Side-chain changes in a minibinder against a Methanosarcina HEPN domain protein

The site on this HEPN domain-containing protein from Methanosarcina posed a mixed chemical problem: aromatic rings, which favor burial, lay among amides and charged groups, which need water or polar partners. A 65-residue helical minibinder had to accommodate both. All structures and binding effects described here were predicted, not measured.

Target sequence: MNGVPFSNKGPETNFDKQWAFEIAYFTQHIGTDLRNLGDLLDERDYVESRFLVSEMKQRAEYEKTVQPDFRTSHGLVKARKLFNSFLDECVNFAELLRITTIQEETGCEEVLDKPEQIRNSIERLNLLKEMLTDELCFHGWYY

Starting binder: RRRFLRNYLEEFIRFASNYVKNGFEDLIRDFLEQQGKSATSDEDKEFVRIMRAIADSLIEEARRR

Here is the predicted structure of the unmutated complex.
Amino acid sequence: MNGVPFSNKGPETNFDKQWAFEIAYFTQHIGTDLRNLGDLLDERDYVESRFLVSEMKQRAEYEKTVQPDFRTSHGLVKARKLFNSFLDECVNFAELLRITTIQEETGCEEVLDKPEQIRNSIERLNLLKEMLTDELCFHGWYY
Amino acid sequence: RRRFLRNYLEEFIRFASNYVKNGFEDLIRDFLEQQGKSATSDEDKEFVRIMRAIADSLIEEARRR
């Protein structure tokens, strides 16, 4: 009769809460990065803009490699998927921004729809942040 | 990048205040402990010290009620 592996109590709720806290902080921090980036772009400070998005990319890439592999809470499966999508979009945005600022500085005459691509990437980041926040709030992990 | 420090601190205050109000101050303390251990530059270490001071203030304020 022994062998019901999920009947044991454990500290997995604390682990889930710690993870939820960390990803919520990360996504809010990216939101602040985007606001600061807007100021830098308005000033045409492309060197500092590229530095900021390079750090954003590095943090997102690192975060992708250190995500815990856990099955202890089905309530966080969707949040995990949303966060991974958010991280992927951070990397995509950083690359688009870096390339666009280089083209702007050098006067590249290429036919570009990059302002629209950048706008769309920001919209996806904001949407993913909102969906992630809503998912965490639904499960009581975000306040 | 000191020009943006205020923005990041304001974000942290808003974020941490919500968790303290809901009784999850231990999550904040654990997070800041880990940030302190991973901070390598003097600037990062100073930022962590400021965040710790803010968190302590928020927690003390919440305990008065």

Each round altered the reference, the best design so far, and was judged against it.

Round 1. Given Y8T and F15L, the model expected greatly diminished binding. In binder helix 1, Tyr8 had lain against target His29, Thr32 and Asp33 and hydrogen-bonded to Asp33 and Asn36, while Phe15 had covered Phe21, Ala24, Tyr25 and Gln28. The variant could not be placed reliably, perhaps because the smaller side chains left both patches underfilled.

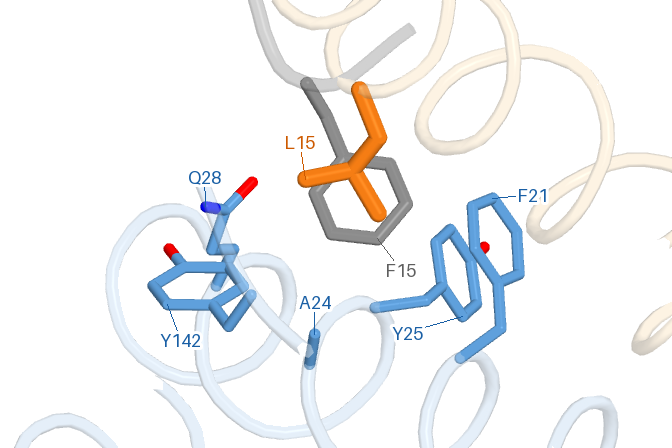
F15L beside target Phe21, Ala24, Tyr25 and Gln28, with the old side chain gray, the new one orange and target residues blue. The close-ups each come from a single predicted structure, whose polar contacts are dashed; only those that persist from model to model count as bonds in the text.

Round 2. Y19V and F24L probably impaired binding severely, according to the prediction. Binder Tyr19 had met target Phe21, Tyr142 and Tyr143, and binder Phe24, in helix 2, had met Lys17 and Tyr143. No dependable complex emerged, and the aliphatic replacements plausibly lacked the reach to cover this aromatic cluster.

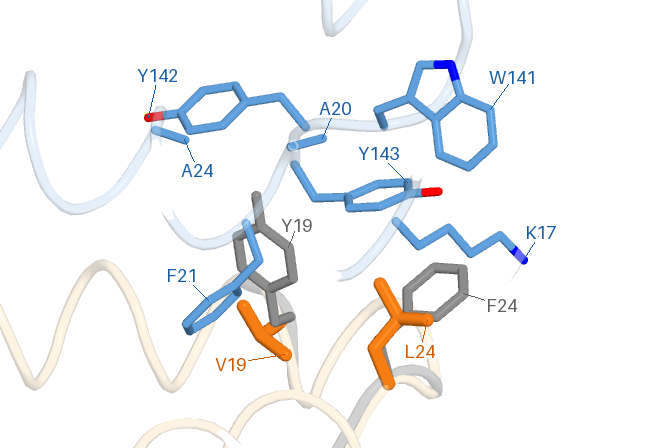
Y19V and F24L, overlaid on the reference pose, near target Lys17, Phe21, Tyr142 and Tyr143.

Round 3. Carrying F12L and N18E, the binder was predicted to attach far less firmly. Its Phe12 had only grazed target Tyr25, whereas Asn18 had rested on Tyr143 and hydrogen-bonded to its backbone. Glutamate lacks the amide's hydrogen-bond donor, a possible cause, although the variant's placement was uncertain and neither change was isolated.

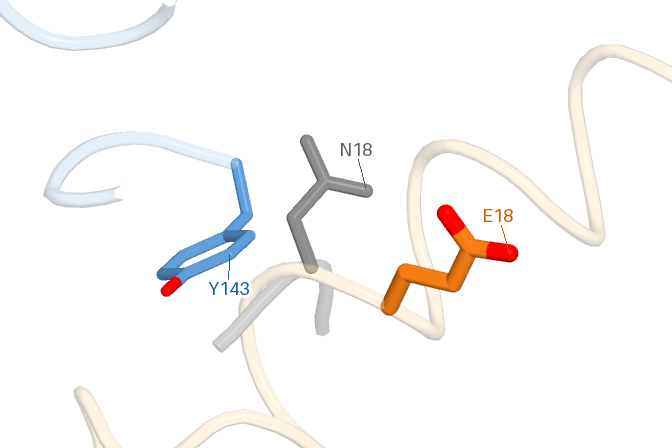
N18E, overlaid on the reference pose, beside target Tyr143.

Round 4. With R3Q and I28L in place, computed binding fell sharply. Binder Arg3 had formed a salt bridge with target Glu43, and binder Ile28 had touched Phe21. Neutral glutamine cannot form that ion pair, and leucine branches differently from isoleucine; either could have left the binder without a clear orientation.

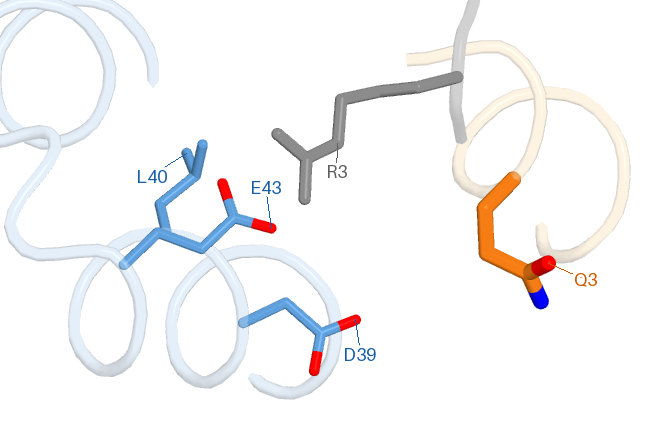
R3Q near target Asp39, Leu40 and Glu43.

Round 5. Given F4S and F31M, much weaker binding was expected. Binder Phe4 had leaned on target Asn36 and Leu40, and Phe31, in helix 2, on Phe21 and Tyr25. The new contacts were unresolved, but small serine and flexible methionine presumably replaced these flat rings poorly.

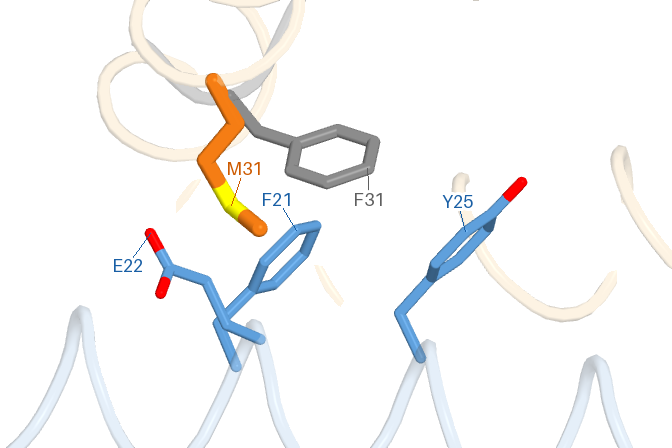
F31M, overlaid on the reference pose, near target Phe21, Glu22 and Tyr25.

Round 6. R3L and F15L probably impaired binding, as modelled. Binder Leu3 lost the bridge to target Glu43, while Leu15 kept Phe21, Ala24 and Tyr25 and exchanged Gln28 for Tyr143. Elsewhere, binder Glu11 left target His29 and Thr32 to pair with Arg35, binder Arg14 was no longer near Arg35, and binder Phe12 settled on Tyr25. This loss was milder than in round 1, which shared F15L, hinting that Y8T had been costly there.

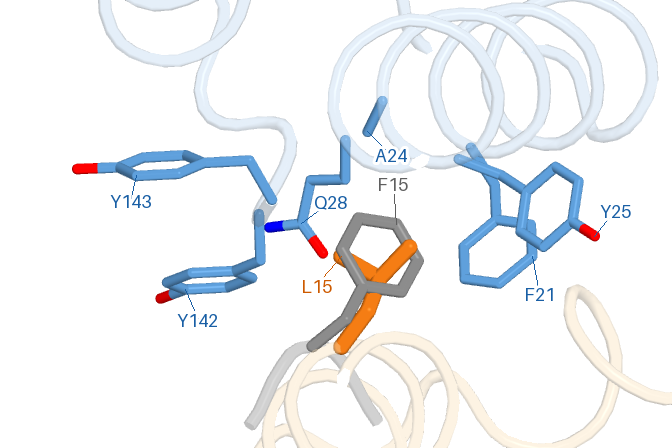
F15L among target Phe21, Ala24, Tyr25, Gln28 and Tyr143.

Round 7. Carrying R1S and F24L, the binder was expected to hold much less firmly. Its N-terminal Arg1 had formed a salt bridge with target Glu48, which serine cannot do. As in round 2, removing the Phe24 ring from target Lys17 and Tyr143 coincided with an undefined binding mode, which cast suspicion on F24L without isolating it.

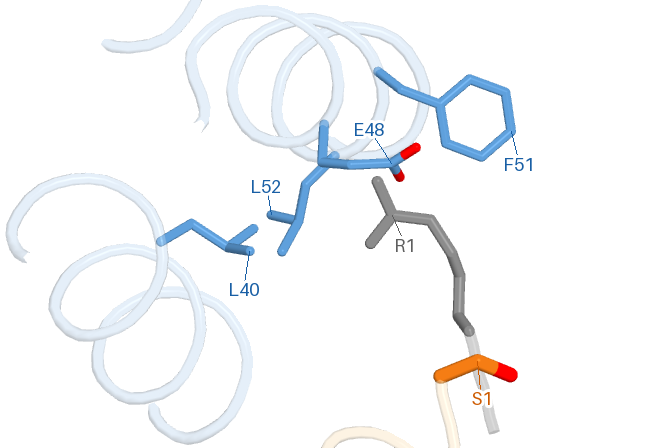
R1S, overlaid on the reference pose, near target Leu40, Glu48, Phe51 and Leu52.

Round 8. With E11A and Q34R in place, predicted binding rose, and this variant replaced the starting design as the reference. In helix 2, Gln34 had lacked a steady partner, but Arg34 formed a salt bridge with target Glu22. Binder Glu11 had touched target His29 and hydrogen-bonded to Thr32; Ala11 merely brushed Gln28 and Thr32, while neighboring Phe12 now packed against target Tyr25. The ion pair, the closer ring packing or both may have supplied the gain.

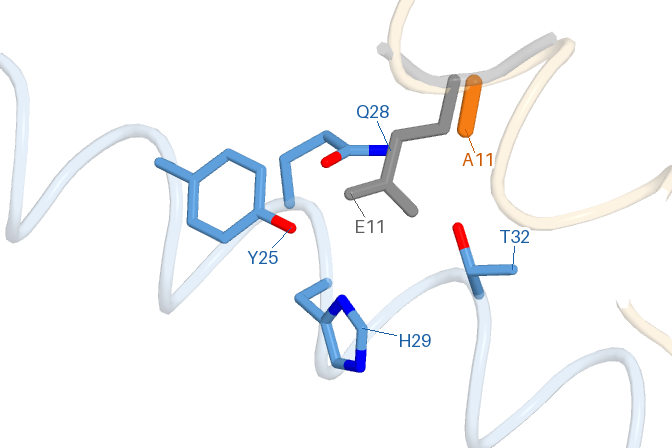
E11A near target Tyr25, Gln28, His29 and Thr32.

Round 9. Given A11K and L27M, the model expected a steep loss of binding. Leu27, in helix 2, had fitted against target Lys17, Gln18 and Phe21. Methionine may have matched that surface less well, or lysine at binder position 11 may have crowded target Gln28 and Thr32. The complex was too uncertain to distinguish these explanations.

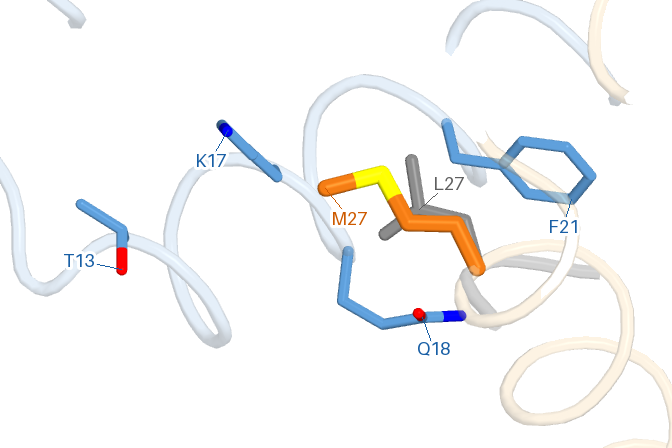
L27M, overlaid on the reference pose, near target Lys17, Gln18 and Phe21.

Round 10. F12Q and N18L probably weakened binding greatly, by the computed comparison. Glutamine removed the binder ring lying on target Tyr25, and leucine could not reproduce the Asn18 hydrogen bond to the backbone of target Tyr143. As in round 3, changing these two positions together left no credible arrangement.

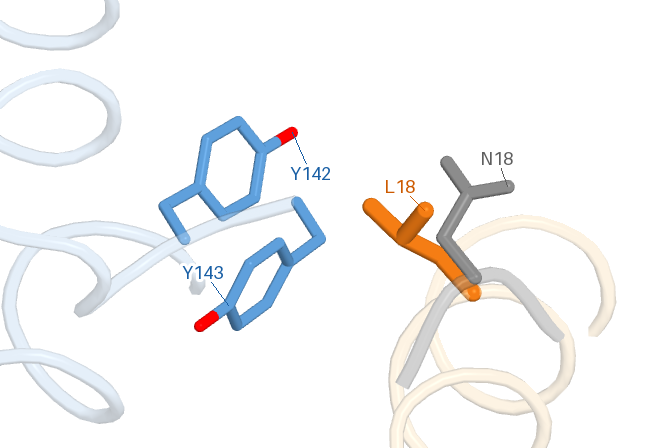
N18L beside target Tyr142 and Tyr143.

Round 11. Carrying E10Y and L27N, the binder was modelled as attaching far more weakly. Its Glu10 had only skimmed target Arg35, and where the tyrosine went could not be established. Asparagine at binder position 27 offered a polar amide where leucine had met target Phe21, a plausible penalty.

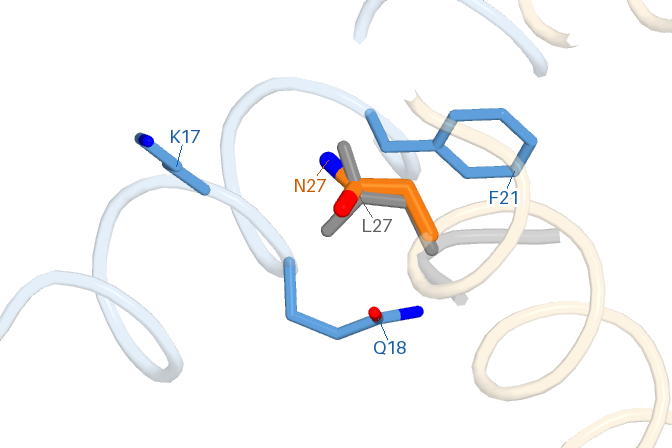
L27N, overlaid on the reference pose, near target Lys17, Gln18 and Phe21.

Round 12. With Y8Q and F15L in place, predicted binding dropped steeply, and the binder found no settled position. Glutamine can form hydrogen bonds, but lacks the ring that binder Tyr8 had laid across target His29, Thr32 and Asp33. Because F15L had allowed a defined complex in round 6, suspicion again fell on losing Tyr8.

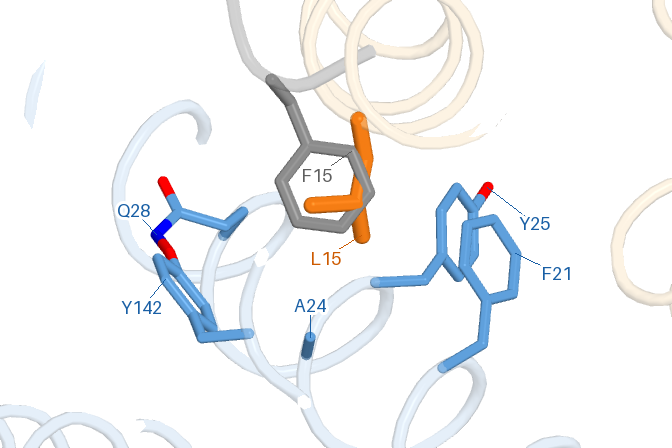
F15L near target Phe21, Ala24, Tyr25 and Gln28.

Round 13. Given R3A and M51V, greatly reduced binding was expected. Alanine removed the charge facing target Glu43, while Met51, in binder helix 3, had scarcely reached Tyr25. Valine, a poor helix former, might have disturbed the binder's fold, but without a trustworthy complex the contacts did not explain so large a loss.

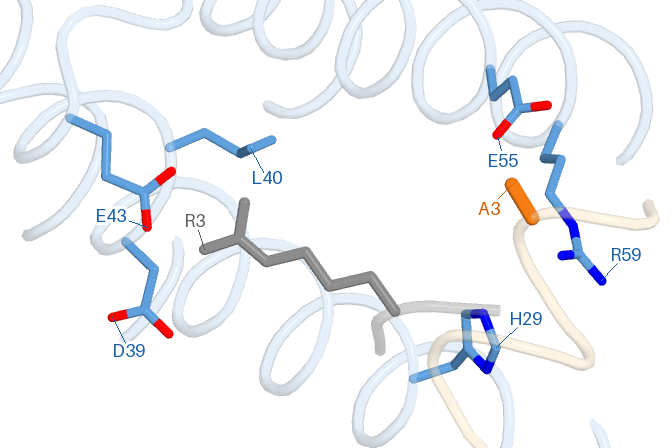
R3A, overlaid on the reference pose, with target Asp39, Leu40 and Glu43.

Round 14. F4Y and F12H probably impaired binding severely, in the model's estimate. Yet binder Tyr4 still lay on target Asn36 and Leu40, and His12 on Tyr25, so the contacts offered no explanation. Both new rings were more polar, and may have cost more to withdraw from water.

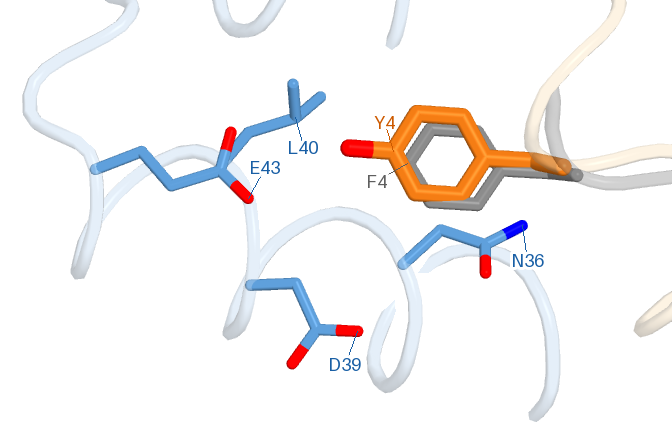
F4Y near target Asn36, Asp39, Leu40 and Glu43.

Round 15. Carrying N22G and L27V, the binder was predicted to hold far less tightly, with no reliable geometry. Glycine deleted the side chain that had rested on target Tyr143, and valine shortened the one facing Lys17, Gln18 and Phe21. Both also favor helices less than the residues they replaced, which may have added to the loss.

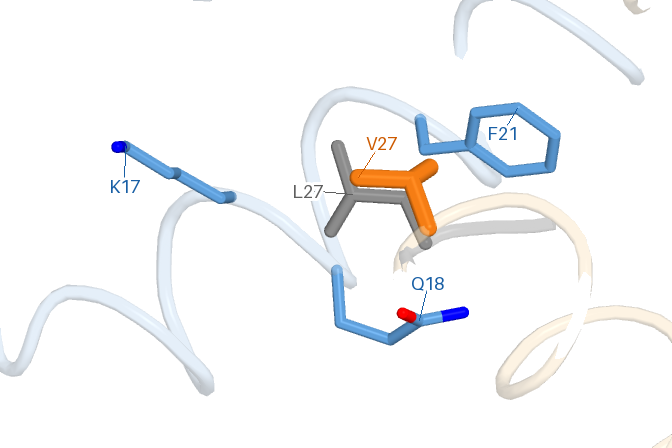
L27V, overlaid on the reference pose, near target Lys17, Gln18 and Phe21.

Round 16. With F12E and D30E in place, computed binding fell heavily. The contacts nevertheless looked favorable: binder Glu12 stayed against target Tyr25 and hydrogen-bonded to it, Glu30 hydrogen-bonded to Gln18, which Asp30 had hardly reached, and binder Arg14 no longer approached target Arg35. The cost of partly burying a carboxylate in place of Phe12 may have outweighed these gains.

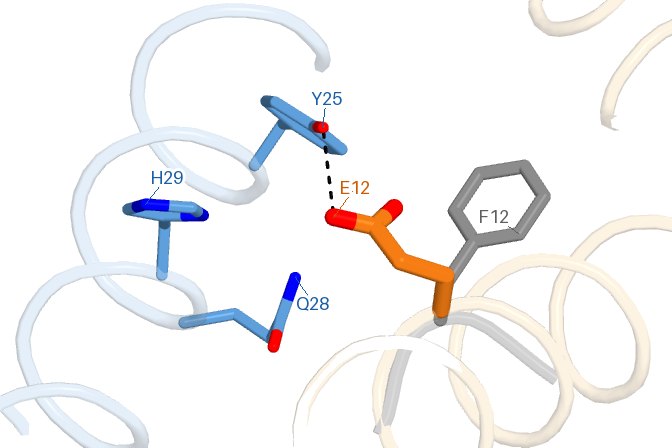
F12E near target Tyr25, Gln28 and His29.

Round 17. Given R14K and D30N, the model expected improved binding, and the variant became the reference. Binder Arg14 had stood near the like-charged target Arg35, whereas Lys14 made no lasting contact. Binder Asn30 packed against target Gln18 and hydrogen-bonded to it, where Asp30 had only grazed it, and binder Leu27 added a backbone hydrogen bond to the same residue. Less repulsion, better amide pairing or both could account for the gain, although binder Arg1 now approached target Arg59.

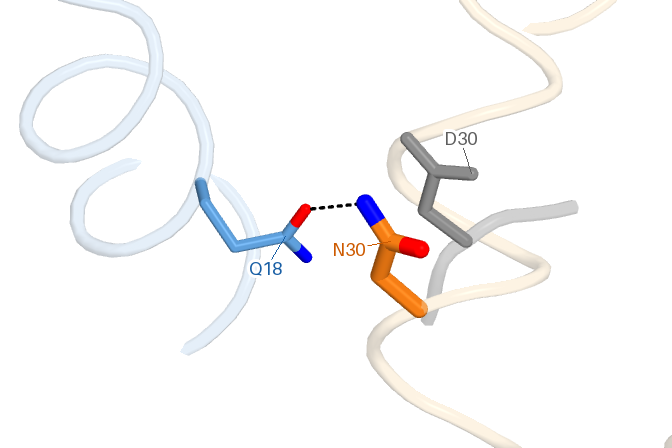
D30N beside target Gln18.

The best design came from round 17 and combined E11A, R14K, D30N and Q34R. It was predicted to bind far better than the starting design, with a confidently modelled interface.

Final binder: RRRFLRNYLEAFIKFASNYVKNGFEDLIRNFLERQGKSATSDEDKEFVRIMRAIADSLIEEARRR

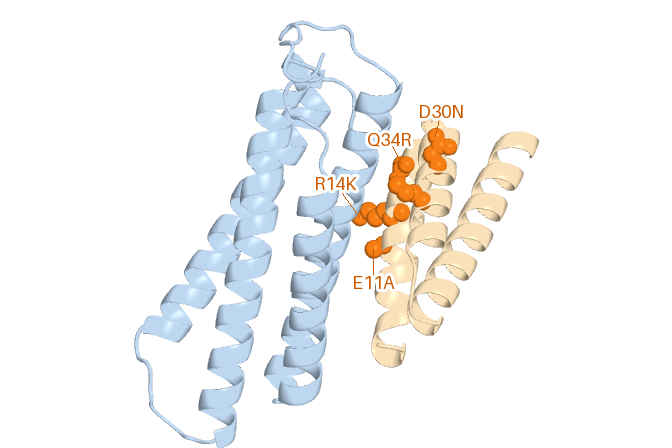
The final complex, with the target pale blue, the binder pale orange and side chains that differ from the start as orange spheres.

Overall, the predictions favored a hydrophobic center on the binder: Phe12, Phe15, Tyr19, Leu27, Ile28 and Phe31 around target Phe21 and Tyr25. On one flank, the amides of Asn18 and Asn22 and the rings of Tyr19 and Phe24 met target Tyr143. On the other, Tyr8 combined ring packing with hydrogen bonds to target Asp33 and Asn36, Asn7 bonded to Asn36, and Phe4 covered Leu40. At the rim, the favored design offered arginines at positions 1, 3 and 34 to target Glu55, Glu43 and Glu22, respectively, and a neutral amide at 30 to Gln18, with a small residue at 11 and position 14 clear of target Arg35.

The predictions disfavored variants that shrank the interface rings or made them more polar, or that replaced binder Arg3, Asn18 or Leu27. Extra hydrogen bonds did not rescue the variant with a charge at position 12. Because changes always came in pairs, each single-position preference remained an inference.